# Recognition of a heptose bisphosphate phosphatase by a minibinder

The target was D,D-heptose 1,7-bisphosphate phosphatase from Candidatus Schekmanbacteria, or possibly one domain of it. Its binding site comprised a β-strand, neighbouring loops and flanking helices rich in charged side chains.

Target sequence: MEAVFIDRDGVINENLNGDYVKEWKEFKFLPGVLHSLKLLKTNKVKVVVVSNQSGVAKGLMTEKQLSNVSRYFVKKVKDCGGNIEAIYYCVHNVGENCDCRKPKPGLLLKASKELGIDLNKTYIVGDYISDIEAGVTAGSKTILVRTGRGKETISKRDEWTVEPDYIVSDLSEAVEIIIKSKLKS

Starting 66-residue minibinder: QDDDVIEIYLEKDENGKYVLILEEDGLKIVIPLHLKDEDEAIKRLLKFAEEIKKENGGMKIIIRIR

Modelled complex:
Amino acid sequence: MEAVFIDRDGVINENLNGDYVKEWKEFKFLPGVLHSLKLLKTNKVKVVVVSNQSGVAKGLMTEKQLSNVSRYFVKKVKDCGGNIEAIYYCVHNVGENCDCRKPKPGLLLKASKELGIDLNKTYIVGDYISDIEAGVTAGSKTILVRTGRGKETISKRDEWTVEPDYIVSDLSEAVEIIIKSKLKS
Amino acid sequence: QDDDVIEIYLEKDENGKYVLILEEDGLKIVIPLHLKDEDEAIKRLLKFAEEIKKENGGMKIIIRIR
Repeated sequence: MEAVFIDRDGVINENLNGDYVKEWKEFKFLPGVLHSLKLLKTNKVKVVVVSNQSGVAKGLMTEKQLSNVSRYFVKKVKDCGGNIEAIYYCVHNVGENCDCRKPKPGLLLKASKELGIDLNKTYIVGDYISDIEAGVTAGSKTILVRTGRGKETISKRDEWTVEPDYIVSDLSEAVEIIIKSKLKS
Repeated sequence: QDDDVIEIYLEKDENGKYVLILEEDGLKIVIPLHLKDEDEAIKRLLKFAEEIKKENGGMKIIIRIR
């Protein structure tokens, strides 16, 4: 197990319930996330954030605002002993037919190629079915969390076309699985 | 070390589409632009860099076009 792909909203930070995080004051870490990211670094698991941020295409925020939020939360992660290797954003709307918007695997494939990551030795952690679909298509193992939109996602399980490998409470429980998997290999 | 340096640049992916990249202190932020037109990609890069510079006066901003 060499890396984990982590969705941002609803997994790392609180979801704003239909709104976008546009500045640092709106970004609030979910409980246990900073410690979980420290554990991943301690166990030499690379962390790559992959997130759809269509608020940019909708004109609700700028790439600068998105980058500044990102620089802020990564600094907090580093200050608490964790690390984030890279962040890959899709900033497009559904109608733009880009290659990068989840459930398409484009961000995972790009990260794999650029960072030298074997997708078969990774997990993706997300709160929405599109994260799971992207992971299945890319060849990552998949973990669905109940934080963020996770409970809503689970309530629609009859509509799923893919099954996550694990369903867990939050990023902390996901990290336990990931670390135990690395120790067994 | 170069902790006060932000590097902002374009890369072209294997399909000829431009990708906007910001690097700072070991962090890489990658934003595919879904664009093949170099002139438009450069305009996006320069606007982004100007906006970053305005908010981060005192940091060294390095802009590259590849």

Every structure and binding outcome described here was computed, and none was measured.

Initially, the binder's third strand paired with the target's strand through backbone hydrogen bonds from K28 and V30 to target I87 and Y89. The binder's helix lay against the target helix bearing E63 and K64. Throughout, residues belong to the binder unless marked as the target's.

## 1. K28→V/P32→W/H34→L

K28 paired with target I87, P32 touched target C100 and L107, and H34 rested against target H92 and C98. The mutations were expected to weaken the complex greatly, so the starting design remained the current lead. W32 exchanged a backbone bond to target H92 for one to target Y89, while L34 lost the bond to target E96. Replacing rigid proline with bulky tryptophan may have distorted the strand's end.

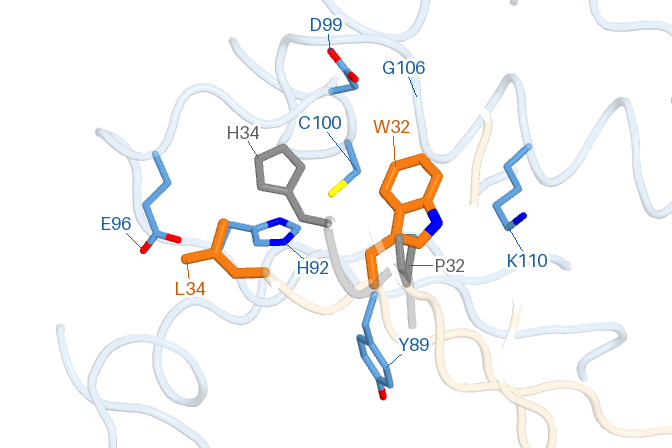
P32→W/H34→L near target Y89, H92, E96 and C100, with old side chains gray, new ones orange and target residues blue. In every panel, a dashed line is a polar contact in that particular model; the text goes by what most predictions agree on, which may be fewer bonds.

## 2. E14→D/E24→Q/F48→Y/R64→E

E14 and E24 formed salt bridges with target K113 and R71, respectively; F48 covered target E63, K64 and S67; R64 had no steady partner. The computed verdict was beneficial, making this the current lead. D14 kept its bridge, Q24 hydrogen-bonded to target R71, and Y48 added a hydrogen bond to target S67. Gaining that bond while preserving ring packing plausibly helped, although no mutation was isolated.

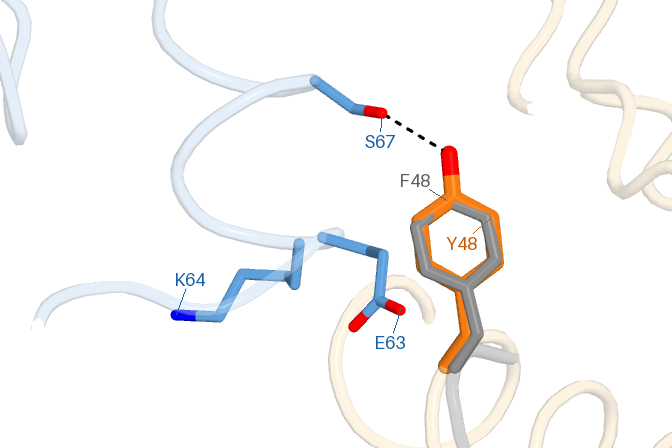
F48→Y beside target E63, K64 and S67.

## 3. L33→M/I52→G/N56→A

The L33 backbone bonded to target H92, I52 touched target K64, and N56 hydrogen-bonded to target R71. The variant was predicted to lower affinity and was set aside. M33 preserved its bond, but G52 and A56 largely lost contact. Trimming these side chains probably loosened the interface, and glycine may also have destabilized the helix.

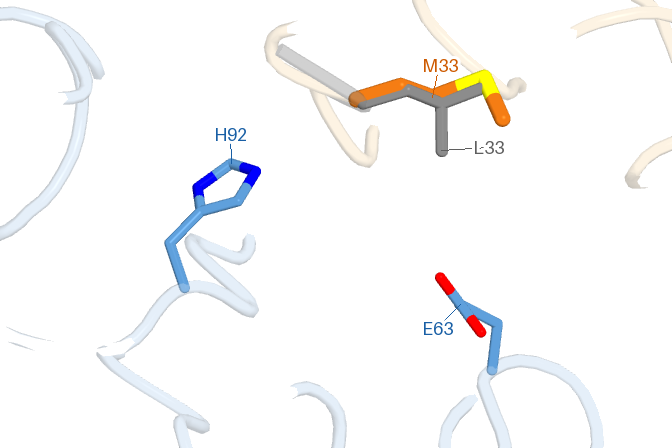
L33→M near target E63 and H92.

## 4. L20→V/L27→I/I31→L

L20 had no steady partner, L27 contacted target R71, V74 and I87, and I31 contacted target E63, Y89 and V91. The model indicated a much weaker interface than the current lead's. No reliable binding geometry emerged, leaving no contacts to interpret. Since every replacement remained hydrophobic, side-chain shape may have mattered.

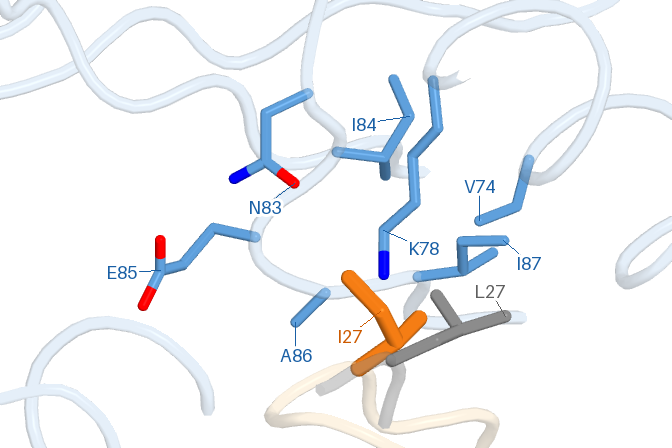
L27→I near target V74, K78 and I87.

## 5. I6→L/L27→F/H34→R/E51→H

I6 grazed target R71, L27 sat against target V74 and I87, H34 met target H92, and E51 met target K64. Against the current lead, predicted binding was far worse. R34 gained a salt bridge to target E96, but F27 left target R71 and I87 for target K78. The ring may have fitted poorly where leucine had sat.

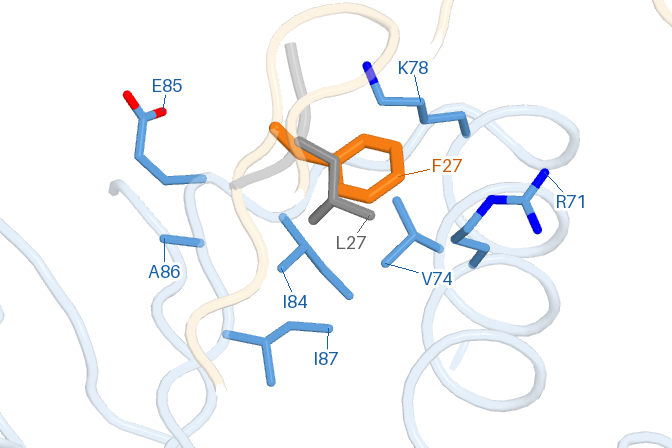
L27→F among target R71, V74, K78 and I87.

## 6. E11→H/K28→A/P32→I

E11 lay near the similarly charged target E114, K28 paired with target I87, and the P32 backbone bonded to target H92. These mutations were expected to weaken the complex. H11 removed the like-charge pairing and A28 retained its backbone bond, but I32 lost target H92 and L107. As in design 1, proline's backbone geometry may have been missed.

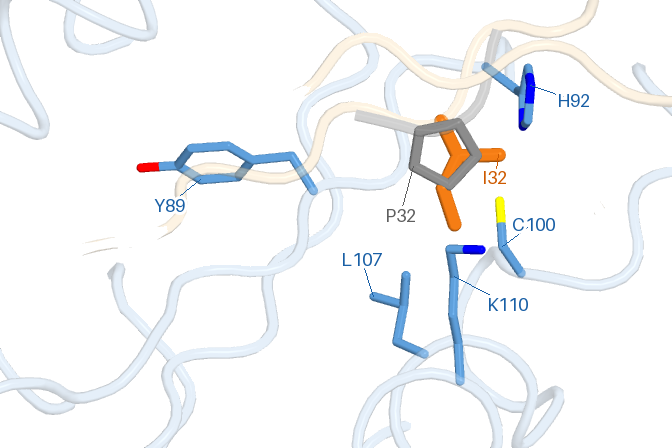
P32→I near target Y89, H92, C100 and L107.

## 7. I31→S/Y48→F/E55→R

I31 touched target Y89 and V91, Y48 bonded to target S67, and E55 formed a salt bridge with target K64. The computed verdict was strongly detrimental, and the binder could not be placed with confidence. Phenylalanine had been accommodated in the starting design, so suspicion fell on lost hydrophobic packing at position 31 or arginine's positive charge near target K64.

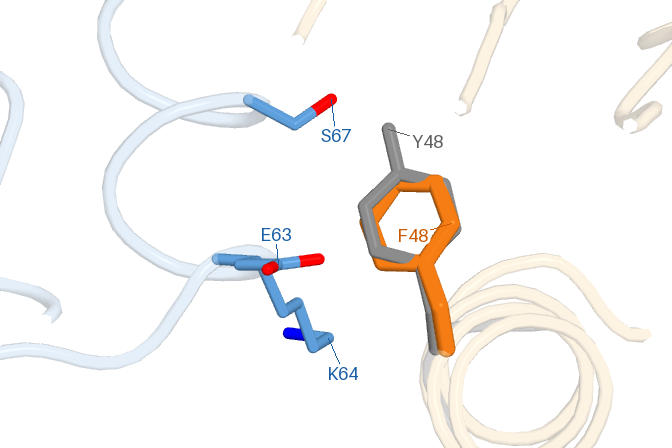
Y48→F beside target E63, K64 and S67.

## 8. Q24→R/V30→I/E51→A

Q24 bonded to target R71, V30 lay against target Y88 and K110, and E51 touched target K64. The variant was predicted to lower affinity sharply. Its placement was too uncertain to reveal why, though repulsion between R24 and target R71, or crowding at position 30, was conceivable.

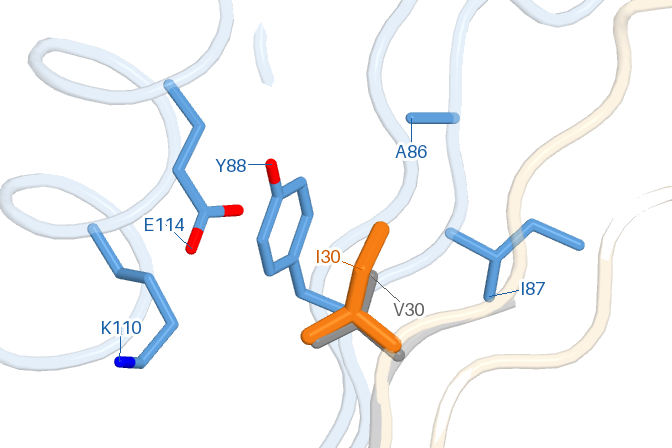
V30→I near target I87, Y88 and K110.

## 9. E11→K/L22→W/L33→A

E11 neighboured target E114, L22 leaned on target R71, and the L33 backbone bonded to target H92. Modelling showed a greatly weakened interface. K11 found no steady partner despite its reversed charge, and A33 lost the backbone bond. W22 still touched target R71 while L27 no longer did, suggesting that the large ring disturbed local packing.

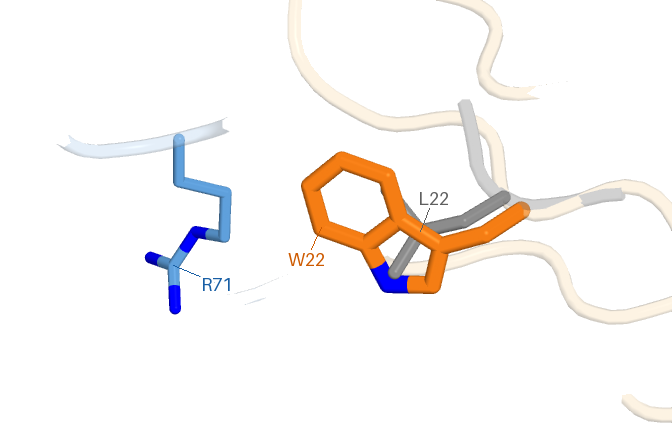
L22→W beside target R71.

## 10. L27→Y/I29→N/Y48→D

L27 contacted target V74 and I87, I29 contacted target S67, S70 and Y89, and Y48 covered target E63 and K64. Predicted binding fell far below the current lead's, with no dependable docking arrangement. Making the hydrophobic strand more polar and placing an acid near target E63 could both have contributed.

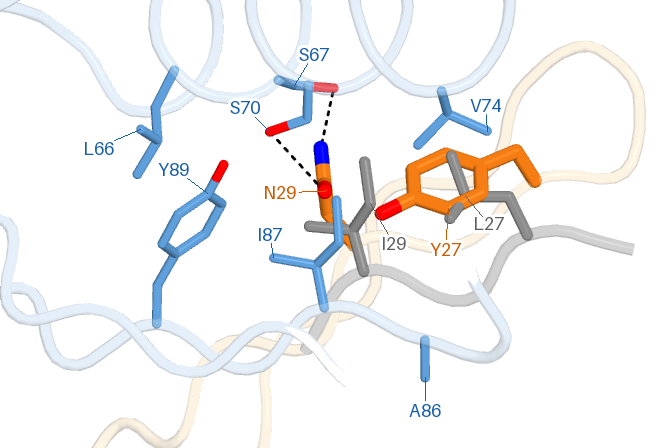
L27→Y/I29→N near target S70, V74, I87 and Y89.

## 11. V19→Q/I52→M/E55→S

V19 touched target K110, while I52 and E55 met target K64, the latter through a salt bridge. The mutations were expected to strengthen the complex and were carried forward. Q19 hydrogen-bonded to target K110 and E114, and M52 extended its packing to target S67 and N68. S55 lost the bridge but kept a bond to target N68. Glutamine's ability to donate and accept hydrogen bonds, together with methionine's reach, may have outweighed that loss.

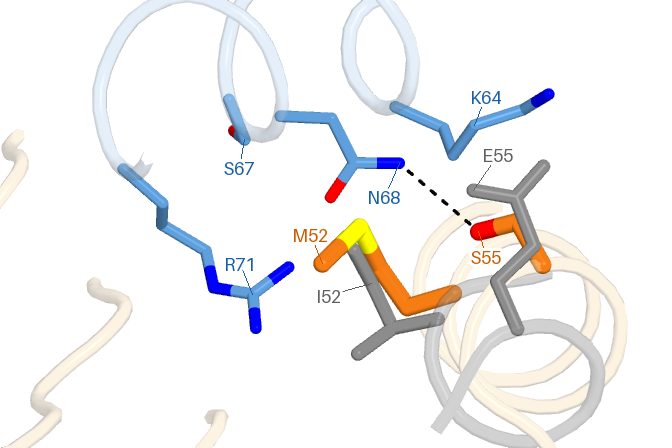
I52→M/E55→S beside target K64, S67 and N68.

## 12. Q24→W/V30→K/S55→T

Q24 and S55 hydrogen-bonded to target R71 and N68, respectively, and V30 rested on target Y88. The computed verdict was strongly detrimental. K30 formed a salt bridge with target E114, but both hydrogen bonds disappeared, and L22 and L27 lost target R71. The new charge pair apparently could not offset the disruption.

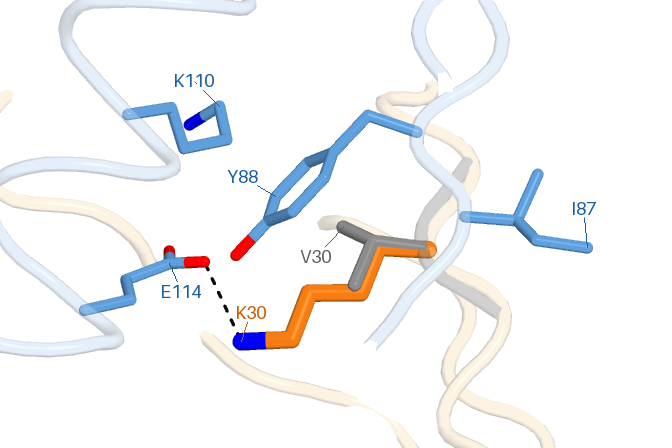
V30→K near target Y88, K110 and E114.

## 13. Q24→M/L27→Y/I29→M

Q24 bonded to target R71, while L27 and I29 together covered target S70, V74, I87 and Y89. Predicted affinity dropped steeply. M24 offered only packing, Y27 retained only target V74, and M29 lost target S70. As in design 5, an aromatic residue at position 27 lost target I87, hinting at a shape mismatch.

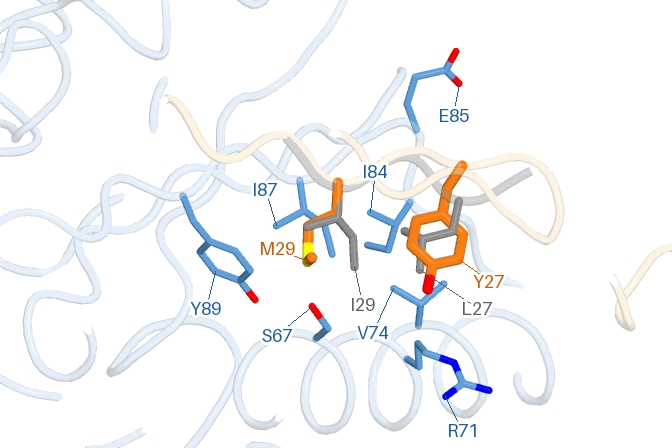
L27→Y/I29→M near target S67, V74, I87 and Y89.

## 14. Q24→E/D25→E/V30→L

Q24 bonded to target R71, D25 held target K78 through a salt bridge and a backbone bond, and V30 touched target Y88. The model indicated a weaker interface. E24 regained its original salt bridge and L30 preserved strand pairing, but E25 lost target K78. The loop may have required aspartate's shorter length as well as its charge.

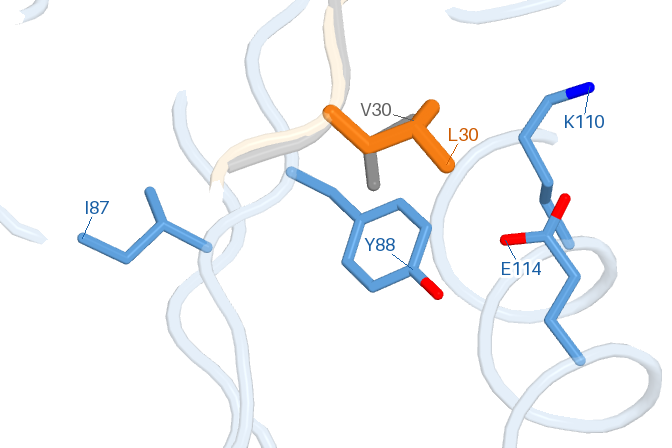
V30→L near target I87, Y88 and K110.

## 15. K28→M/I31→T/P32→Q

K28 paired with target I87, I31 met target Y89 and V91, and P32 touched target C100, L107 and K110. Compared with the current lead, this design was predicted to bind far worse, and its orientation was unresolved. Polar replacements at positions 31 and 32 plausibly undermined packing at the strand's end.

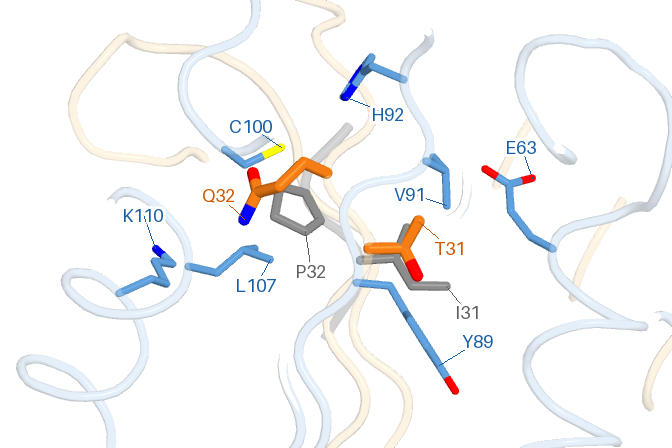
I31→T/P32→Q near target Y89, V91, H92 and L107.

## 16. L45→F/K53→I/G57→P

Neither the helical residues L45 and K53 nor the loop residue G57 steadily touched the target. The mutations were expected to strengthen the complex, and this design became the current lead. The replacements also lacked steady contacts. Elsewhere, I6 reached target R71 and L20 reached target E63, while I29 lost target S67 and P32 lost target C100. These shifts offered no clear explanation, although the binder may have repacked or stiffened.

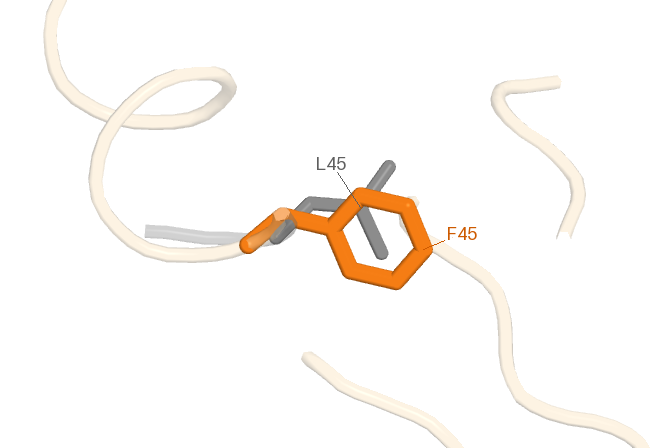
L45→F, with no target residue near enough to be shown.

## 17. K28→R/H34→G/L46→M

K28 paired with target E85 and I87, H34 contacted target H92, E96 and C98, and L46 had no steady partner. The computed effect was inconsequential, so the current lead stayed. R28 added a salt bridge to target E114, whereas G34 only grazed target H92. Either gain and loss cancelled, or neither mattered much.

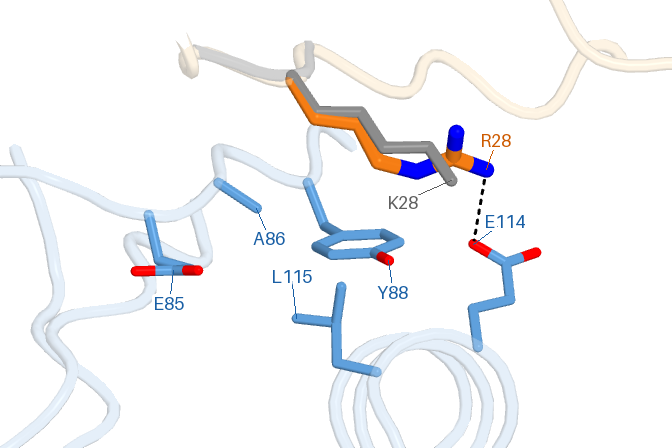
K28→R near target E85, A86 and E114.

## 18. L22→F/R44→Q/N56→K/M59→L

L22 and N56 contacted target R71, M59 brushed it, and R44 formed a salt bridge with target E63. The variant was predicted to lower affinity greatly and was not kept. F22 maintained contact, but Q44 lost the bridge, and K56 placed a positive charge beside target R71. Poorer charge complementarity was a likely cause.

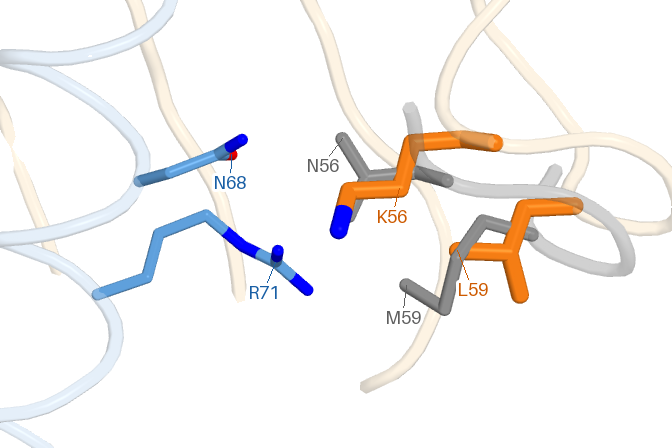
N56→K/M59→L beside target N68 and R71.

## The final design and the target's preferences

Design 16 was the best overall, combining E14→D/E24→Q/F48→Y/R64→E, V19→Q/I52→M/E55→S and L45→F/K53→I/G57→P. Its predicted binding was far better than that of the starting design.

Final sequence: QDDDVIEIYLEKDDNGKYQLILEQDGLKIVIPLHLKDEDEAIKRFLKYAEEMIKSNPGMKIIIEIR

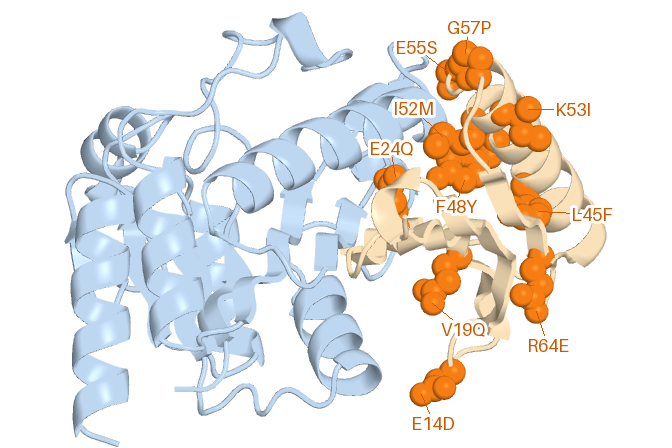
The final complex, with the target pale blue, the binder pale orange and side chains differing from the start as orange spheres.

The predictions favored a binder strand paired with target E85, I87 and Y89 and bearing closely fitted aliphatic residues: L27, I29, V30, I31 and P32. Every design that altered one of these fared worse, even with conservative replacements, although mutations always came in groups and individual blame remained uncertain. Position 28 paired through its backbone and appeared more tolerant.

Around this strand, the predictions favored side chains that pack broadly or offer hydrogen bonds: Y48 and M52 against the target helix, Q19 between target K110 and E114, and Q24 and N56 beside target R71. They also favored keeping a short acid at position 25 for target K78 and a positive charge at position 44 for target E63. They argued against aromatic rings at positions 22 and 27, polar residues at 29 and 31, loss of proline at 32, and positive charge near target R71.